Researcher: Which surface does this minibinder cover on its target, an inorganic diphosphatase from Myxococcia?

Target: MPNLINLPSHDEDGQLQVVVEAPRGSRAKFKYDVTDQIFKFARPLCLGIAYPYDWGFVPGTREEDGDPLDAMVYHDMSTYPGVIIPSKAIGVVRLTQKEKGEKWERNDRLIVVPSDEKRWDDATALEKRVHQELEQFFVIVVMMTGKKVRIEGWEGPKAAKALIQKAVKNYDRGKK

Starting binder: DVAEYRERAKQLAAEVRKLVDSSDFGPMRAFLDYLVDPLLSDDNSREKLEQYIDILEQMLEYLKERQ

Here is the predicted structure of the unmutated complex.
């Protein structure tokens, strides 16, 4: 069985793939264990906090920290860990975080929609309430790990595409 | 001293609460509620109070930037 992080970033139709890690409504963080190739319980979120949308990663990508590119799937449904959602990237939440005694590091989050979604094509145009919901969720979950965090801003689909292309190239270099 | 840290944390929580109560929606409100009971306890260590102060300061900074 192939390691999920090594699946193609795009399917045969050219659609971005997102592997769900923690589904919408989960009060717990699940993490894909690359070594054992299974999803494991990592920790509970605090009371009253749940993933507002399906959360996962783009396979076949690598960020500067060695992890796959993270994505949140903005849709009304919830799925399950390991489900692959054909997706279209509509934007990026620019985020930095800092462990105690370390320097600030970028940890941007893709915002995507299912590939057949037609209502939304630019994350910067989502309602202010949606921006606040997502920002506060990201801030809280980072603070829960004892890190400092800042939301640097929102960017649209061109920035998302550039981030994906960079992460794919970085992954391809690591394979060689 | 522990009492001084506890008083600081309570003051910060009150400031955060004012901003949270004026917002339209807030995962921060739920998270603040999650923190409140530990702040009221006399059993907190200084280390835990310092952690709560750091969290509350970050919440306050975030909320002020969005007002």
């Amino acid at each position: 069985m192939p390691n999920l992080i090594n699946l193609p970033s795009h399917d045969e139709d050219g659609q971005l793939q997102v592997v769900v890690e923690a589904p919408r409504g989960s009060r717990a963080k699940f993490k894909y264990d690359v070594t054992d190739q299974i999803f494991k319980f990592a920790r509970p979120l605090c009371l009253g906090i749940a993933y507002p949308y399906d959360w996962g990663f783009v396979p076949g990508t690598r960020e500067e920290d060695g992890d796959p590119l993270d994505a949140m799937v903005y849709h009304d449904m919830s799925t399950y860990p390991g489900v692959i959602i054909p997706s279209k990237a509509i934007g990026v939440v620019r985020l930095t975080q800092k462990e105690k005694g370390e320097k600030w590091e970028r940890n941007d989050r893709l915002i995507v929609v299912p590939s057949d979604e037609k209502r939304w094509d630019d994350a910067t145009a989502l309602e202010k309430r949606v921006h606040q919901e997502l920002e506060q969720f990201f801030v809280i979950v980072v603070m829960m790990t004892g890190k400092k965090v800042r939301i640097e801003g929102w960017e649209g689909p061109k920035a998302a595409k550039a981030l994906i292309q960079k992460a794919v190239k970085n992954y391809d270099r690591g394979k060689k | 001293d522990v009492a001084e840290y506890r008083e600081r944390a309570k003051q910060l929580a009150a400031e955060v609460r004012k901003l949270v109560d004026s917002s339209d929606f807030g995962p921060m409100r739920a998270f603040l509620d999650y923190l409140v009971d530990p702040l009221l306890s006399d059993d907190n260590s200084r280390e835990k109070l310092e952690q709560y102060i750091d969290i509350l300061e970050q919440m306050l900074e975030y909320l002020k930037e969005r007002q």

Modeller: It covers a target helix bearing E135, Q136, V139, I140, M143 and M144, the strand that follows, and a neighbouring loop around C46 and L47. The binder uses mainly its second and third helices. All structures and binding changes here are computed, not measured. Each variant is compared with the reference, meaning the best design so far.

Researcher: Should I expect M to G at binder position 28 to boost binding?

Modeller: No, expect little change. In the second helix, M28 lies against the target's Q136, V139 and I140, and its backbone hydrogen-bonds to Q136. Glycine only grazes I140, and the binder's F31 and D54 lose contacts too. Binder residues F25 and P27 now reach I140, which may compensate. The starting design remains the reference.

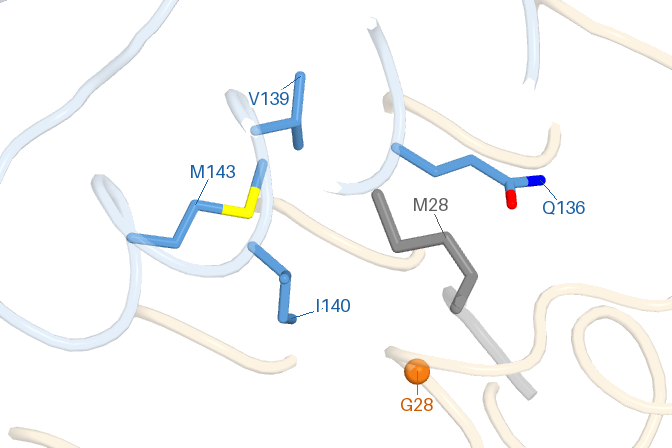
M to G at position 28 beside Q136, V139, I140 and M143, with the old side chain gray, the new one orange and target residues blue. Throughout, dashed lines are the polar contacts of just the one model drawn; the text counts only contacts that most of the models share.

Researcher: Would the binder bind better or worse after G to L at position 26?

Modeller: Neither, the prediction is similar. This second-helix position only brushes the target's Q136 with either residue, so leucine seems to find nothing to bury itself against. Glycine stays.

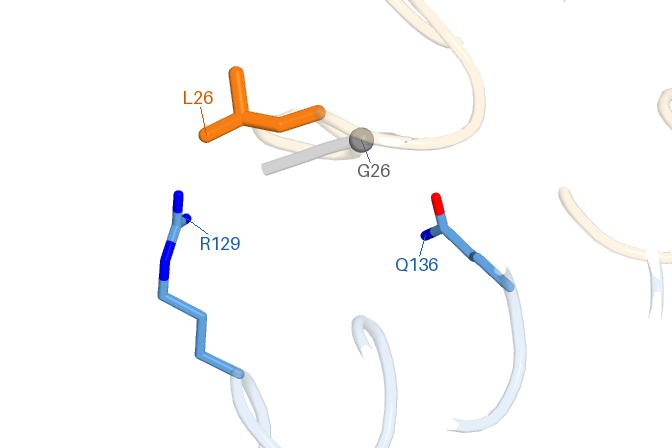
G to L at position 26, with the target's R129 and Q136.

Researcher: We are deciding which designs to keep, so should the variant with Q to A at position 11 bind worse than the reference?

Modeller: No, it is predicted to be about the same. Position 11 is in the first helix, and neither residue makes lasting contact with the target. The mutation is set aside.

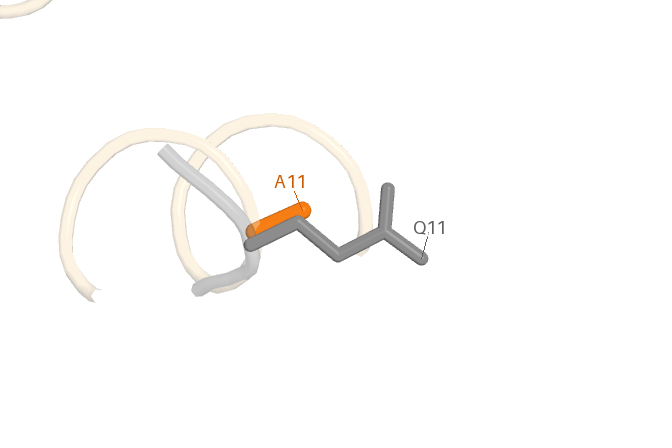
Q to A at position 11, with no target residue near enough to show.

Researcher: Should I expect a boost from G to T at position 26, Y to W at 34 and Q to Y at 58 together?

Modeller: No, expect a large decline. In the third helix, Q58 hydrogen-bonds to the backbone of the target's V149. Tyrosine touches V139, M143 and V149 but loses that bond. W34 trades the target's L47 for M144, T26 makes no stable contact, and the binder's Y62 loses its hydrogen bond to E135. Losing the backbone bond may matter, but the three mutations cannot be separated.

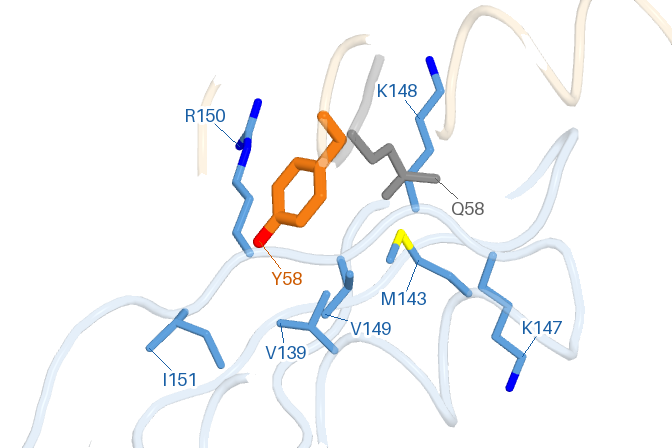
Q to Y at position 58, near the target's V139, M143 and K147 through I151.

Researcher: Is binding better or worse after Y to F at position 62?

Modeller: Better, by prediction, and this becomes the reference. The third-helix ring still rests against the target's E135, Q136 and V139, while the hydrogen bond to E135 disappears with the hydroxyl. That bond may not repay the cost of stripping water from both partners, so a plain hydrophobic ring may suit the spot better.

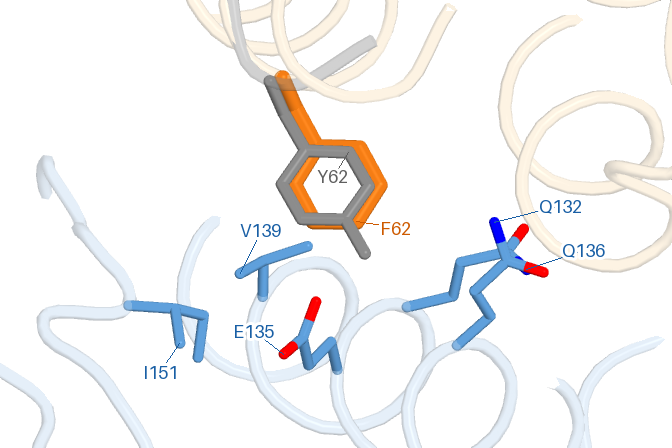
Y to F at position 62, with the target's Q132, E135, Q136, V139 and I151.

Researcher: Should a variant with P to L at position 27, D to S at 37 and Q to F at 51 bind worse than the reference?

Modeller: No, it is predicted to bind better, and all three mutations join F62 in the reference. P27 touches only the target's Q136, whereas leucine reaches I49, E133, Q136 and F137. Unlike proline it also has a backbone NH, and its backbone now hydrogen-bonds to Q136. In the third helix, F51 meets the target's G146 where glutamine had no partner. Position 37 stays clear of the target. Added hydrophobic burial is a plausible cause, though no single mutation can take the credit.

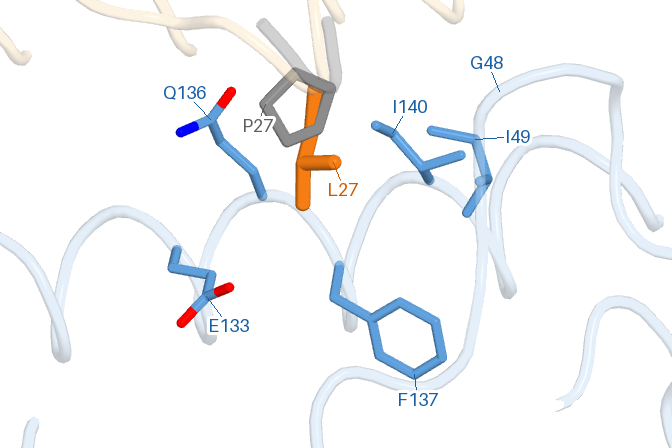
P to L at position 27, among the target's G48, I49, E133, Q136, F137 and I140.

Researcher: Should I expect M to Q at position 28 to boost binding?

Modeller: No, expect a steep decline. Glutamine keeps the backbone bond to the target's Q136 and the contacts with Q136 and I140, while the binder's F25 slips off Q132. The contacts hardly explain the drop. Since glycine was tolerated in the starting design, burying a polar amide beside I140 may be the trouble, more than losing methionine.

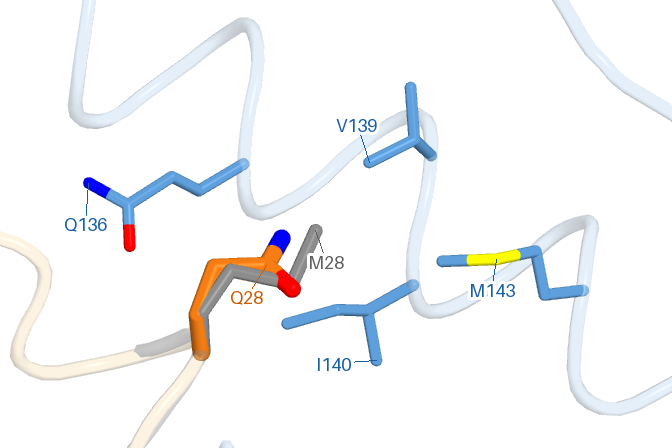
M to Q at position 28, with the target's Q136, V139, I140 and M143.

Researcher: Would binding be better or worse with F to S at position 25, F to L at 51 and M to F at 59?

Modeller: Much worse, in the prediction. F25, in the loop before the second helix, covers the target's Q132 and Q136. Serine offers a hydrogen bond to Q136 instead, but the backbone bonds from the binder's L27 and M28 to Q136 disappear. L51 scarcely reaches G146, while F59 presses closer to M143. Disturbance around Q136 may contribute, and the reference stands.

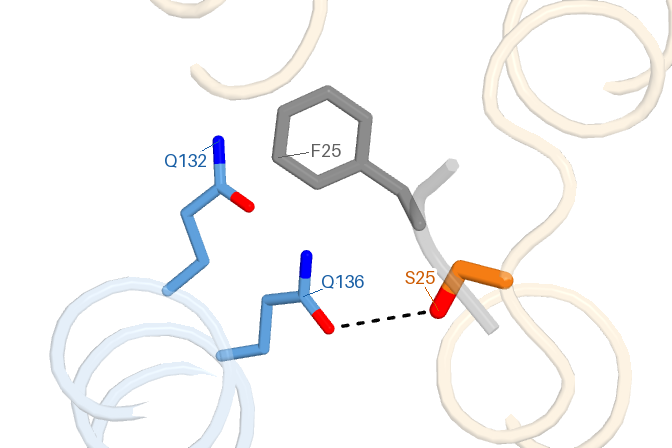
F to S at position 25, beside the target's Q132 and Q136.

Researcher: Should the variant with R to G at position 66 bind worse than the reference?

Modeller: Yes, it is predicted to be worse. Near the end of the third helix, R66 forms a salt bridge with the target's E135. Glycine makes no contact, and the binder's F25 also leaves Q132. The charge pair probably helps, though glycine may also loosen the helix end.

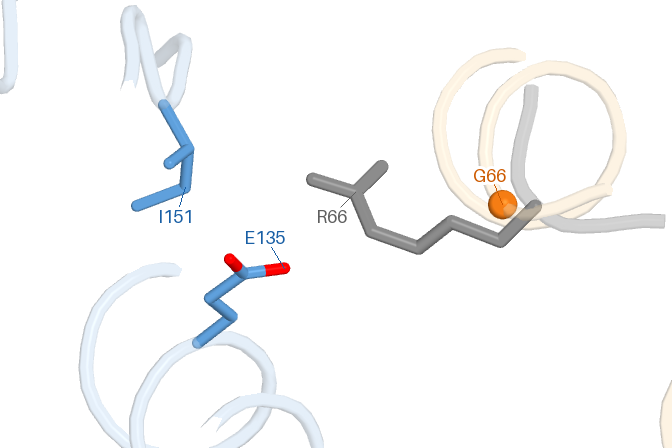
R to G at position 66, with the target's E135 and I151.

Researcher: Should I expect a boost from D to T at position 24, Y to D at 34 and M to F at 59?

Modeller: No, expect a large decline. Y34, in the second helix, lies over the target's C46 and L47. Aspartate hydrogen-bonds to the L47 backbone but gives up C46 and puts a charge on a hydrophobic patch. In the loop, T24 loses the backbone bond to Q132. F59 reaches I140 and M143, while the binder's F31 loses M143, perhaps through crowding. Any of these could contribute.

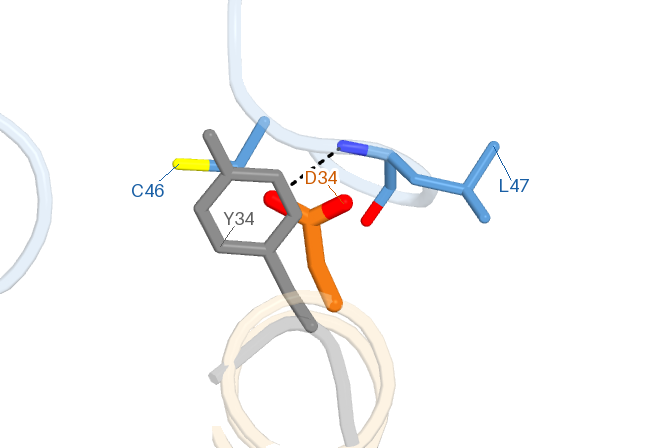
Y to D at position 34, with the target's C46 and L47.

Researcher: Better or worse after L to Y at position 27, A to S at 30 and Q to V at 58?

Modeller: Far worse, the prediction says. Y27 gains a hydrogen bond to the backbone of the target's A50 but loses I49 and E133. S30 settles against G48. V58 still touches M143, but its side chain cannot make the hydrogen bonds that glutamine forms in the reference with the K147 and V149 backbone. The new contacts apparently do not cover the losses.

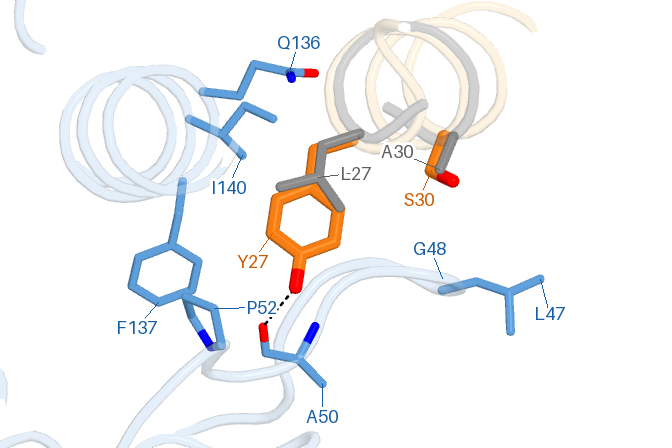
L to Y at position 27 and A to S at 30, near the target's L47, G48, A50, Q136 and F137.

Researcher: Should the variant with F to L at position 31 bind worse than the reference?

Modeller: No, expect about the same. From the second helix, F31 contacts the target's C46, I140, M143 and M144. Leucine keeps I140 and M144, and the binder's F51 now reaches M144 too. A smaller hydrophobic side chain seems sufficient, but with no gain, phenylalanine stays.

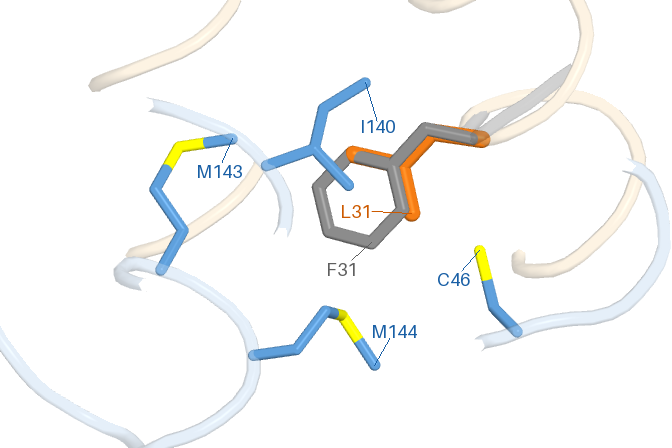
F to L at position 31, among the target's C46, I140, M143 and M144.

Researcher: Should I expect D to K at position 24 to boost binding?

Modeller: No, expect no real change. The backbone hydrogen bond moves from the target's Q132 to Q136, and lysine lies against Q132 as the binder's F25 leaves it. Either charge seems acceptable in this loop, and aspartate stays.

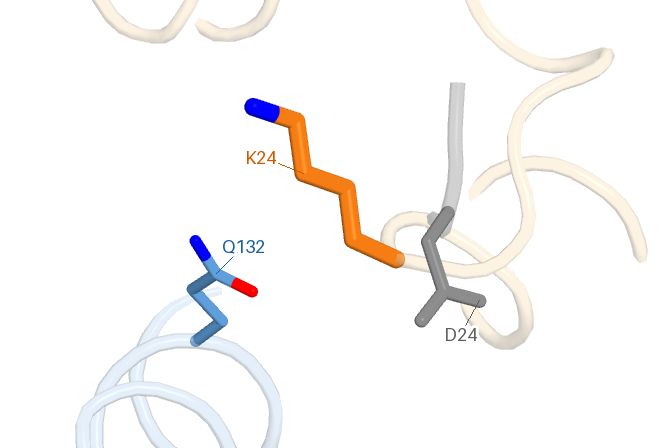
D to K at position 24, beside the target's Q132.

Researcher: Would it bind better or worse with L to Q at position 27, M to F at 59 and E to P at 65?

Modeller: Much worse, by prediction, and the complex is too uncertain to read new contacts. In the reference, L27 sits against the target's I49 and F137, M59 skims M143, and E65 forms a salt bridge with R150. Glutamine adds polarity at a hydrophobic site, and proline removes a charge and could disrupt the third helix, but these are only possible causes.

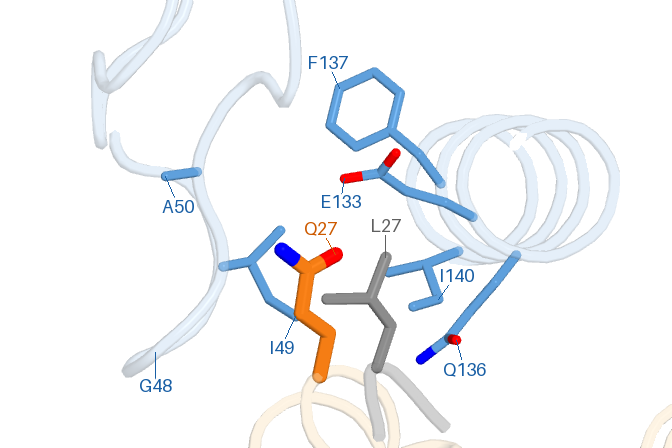
L to Q at position 27, with the target's I49, E133, Q136, F137 and I140.

Researcher: Should a variant with Y to D at position 34, F to Y at 51 and M to L at 59 bind worse than the reference?

Modeller: Yes, it is predicted to be far worse. D34 still touches the target's C46 and L47, but with a carboxylate replacing a ring. Y51 leaves G146 and only brushes M143 and M144, while L59 meets M143. Aspartate at 34 is suspect again, although both times position 59 changes with it.

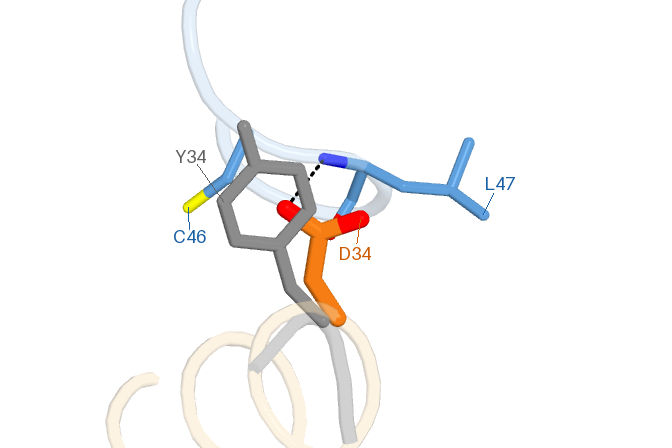
Y to D at position 34, next to the target's C46 and L47.

Researcher: Should I expect a boost from Q to K at position 58, M to A at 59 and E to N at 65?

Modeller: No, expect a sharp decline, with no reliable placement of the binder. These mutations remove the glutamine that bonds to the target's backbone, shrink the residue beside M143, and neutralise the partner of R150. Lysine may also be repelled by the target's K148. Their separate effects are unknown.

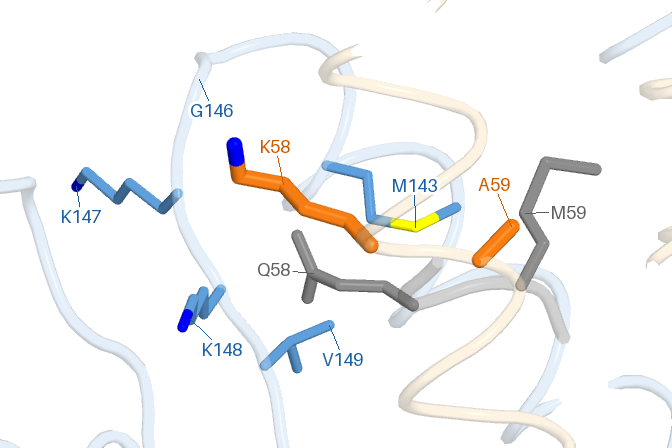
Q to K at position 58 and M to A at 59, with the target's M143 and G146 through V149.

Researcher: Is binding better or worse after R to K at position 8?

Modeller: Neither, it is predicted to be similar. This first-helix position keeps its charge and stays away from the target, so the reference is unchanged.

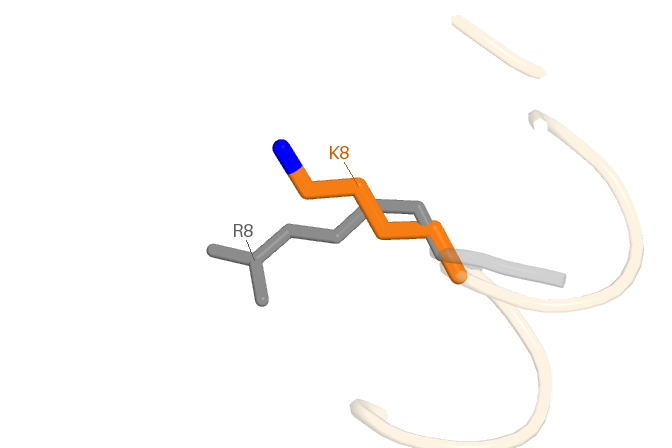
R to K at position 8, with no target residue close enough to draw.

Researcher: Should a variant with F to R at position 25, F to M at 31 and F to L at 62 bind worse than the reference?

Modeller: Yes, far worse is the prediction, and no trustworthy arrangement emerges. It removes the rings that cover the target's Q132 and Q136, the patch around I140, and V139. Leucine was tolerated at 31, so losing that ring alone probably does not explain it.

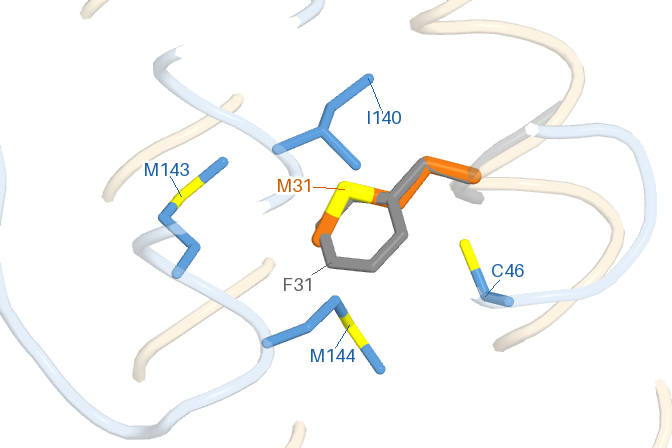
F to M at position 31, with the target's C46, I140, M143 and M144.

Researcher: Which design is best overall?

Modeller: The one with Y to F at position 62, P to L at 27, D to S at 37 and Q to F at 51. It is predicted to bind far better than the start, with a confidently modelled interface.

Final binder: DVAEYRERAKQLAAEVRKLVDSSDFGLMRAFLDYLVSPLLSDDNSREKLEFYIDILEQMLEFLKERQ

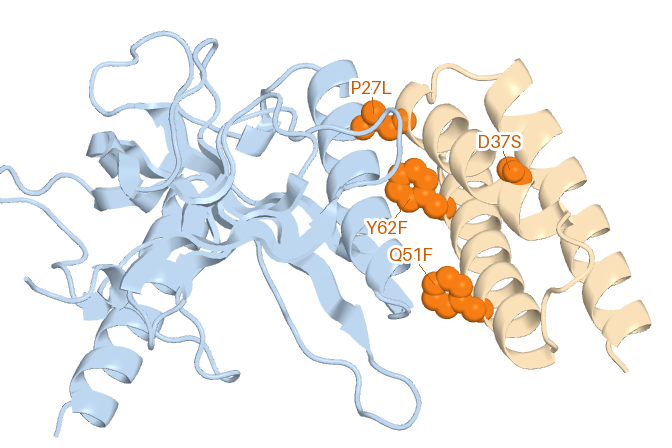
The final complex, with the target pale blue, the binder pale orange and side chains that differ from the start as orange spheres.

Researcher: What does this target want from a binder?

Modeller: The predictions favor hydrophobic cover of its helix and the adjacent loop. On the binder, that means phenylalanine over tyrosine at 62, methionine over glutamine at 28, and phenylalanine or leucine at 31. L27 against the target's I49 and F137 and F51 against G146 are favored as part of a group. The rings at 25 and 34 look worth keeping, though they change only alongside other mutations.

Around that core, the predictions favor R66 paired with the target's E135. The best design also has Q58 bonded to the backbone of the target's K147 and V149, E61 and E65 paired with R150, and the backbone of 27 and 28 bonded to Q136. Avoid polar or charged side chains on the hydrophobic patches, and be wary of replacing Q58 or M59, since every combination that does so is predicted to bind far worse.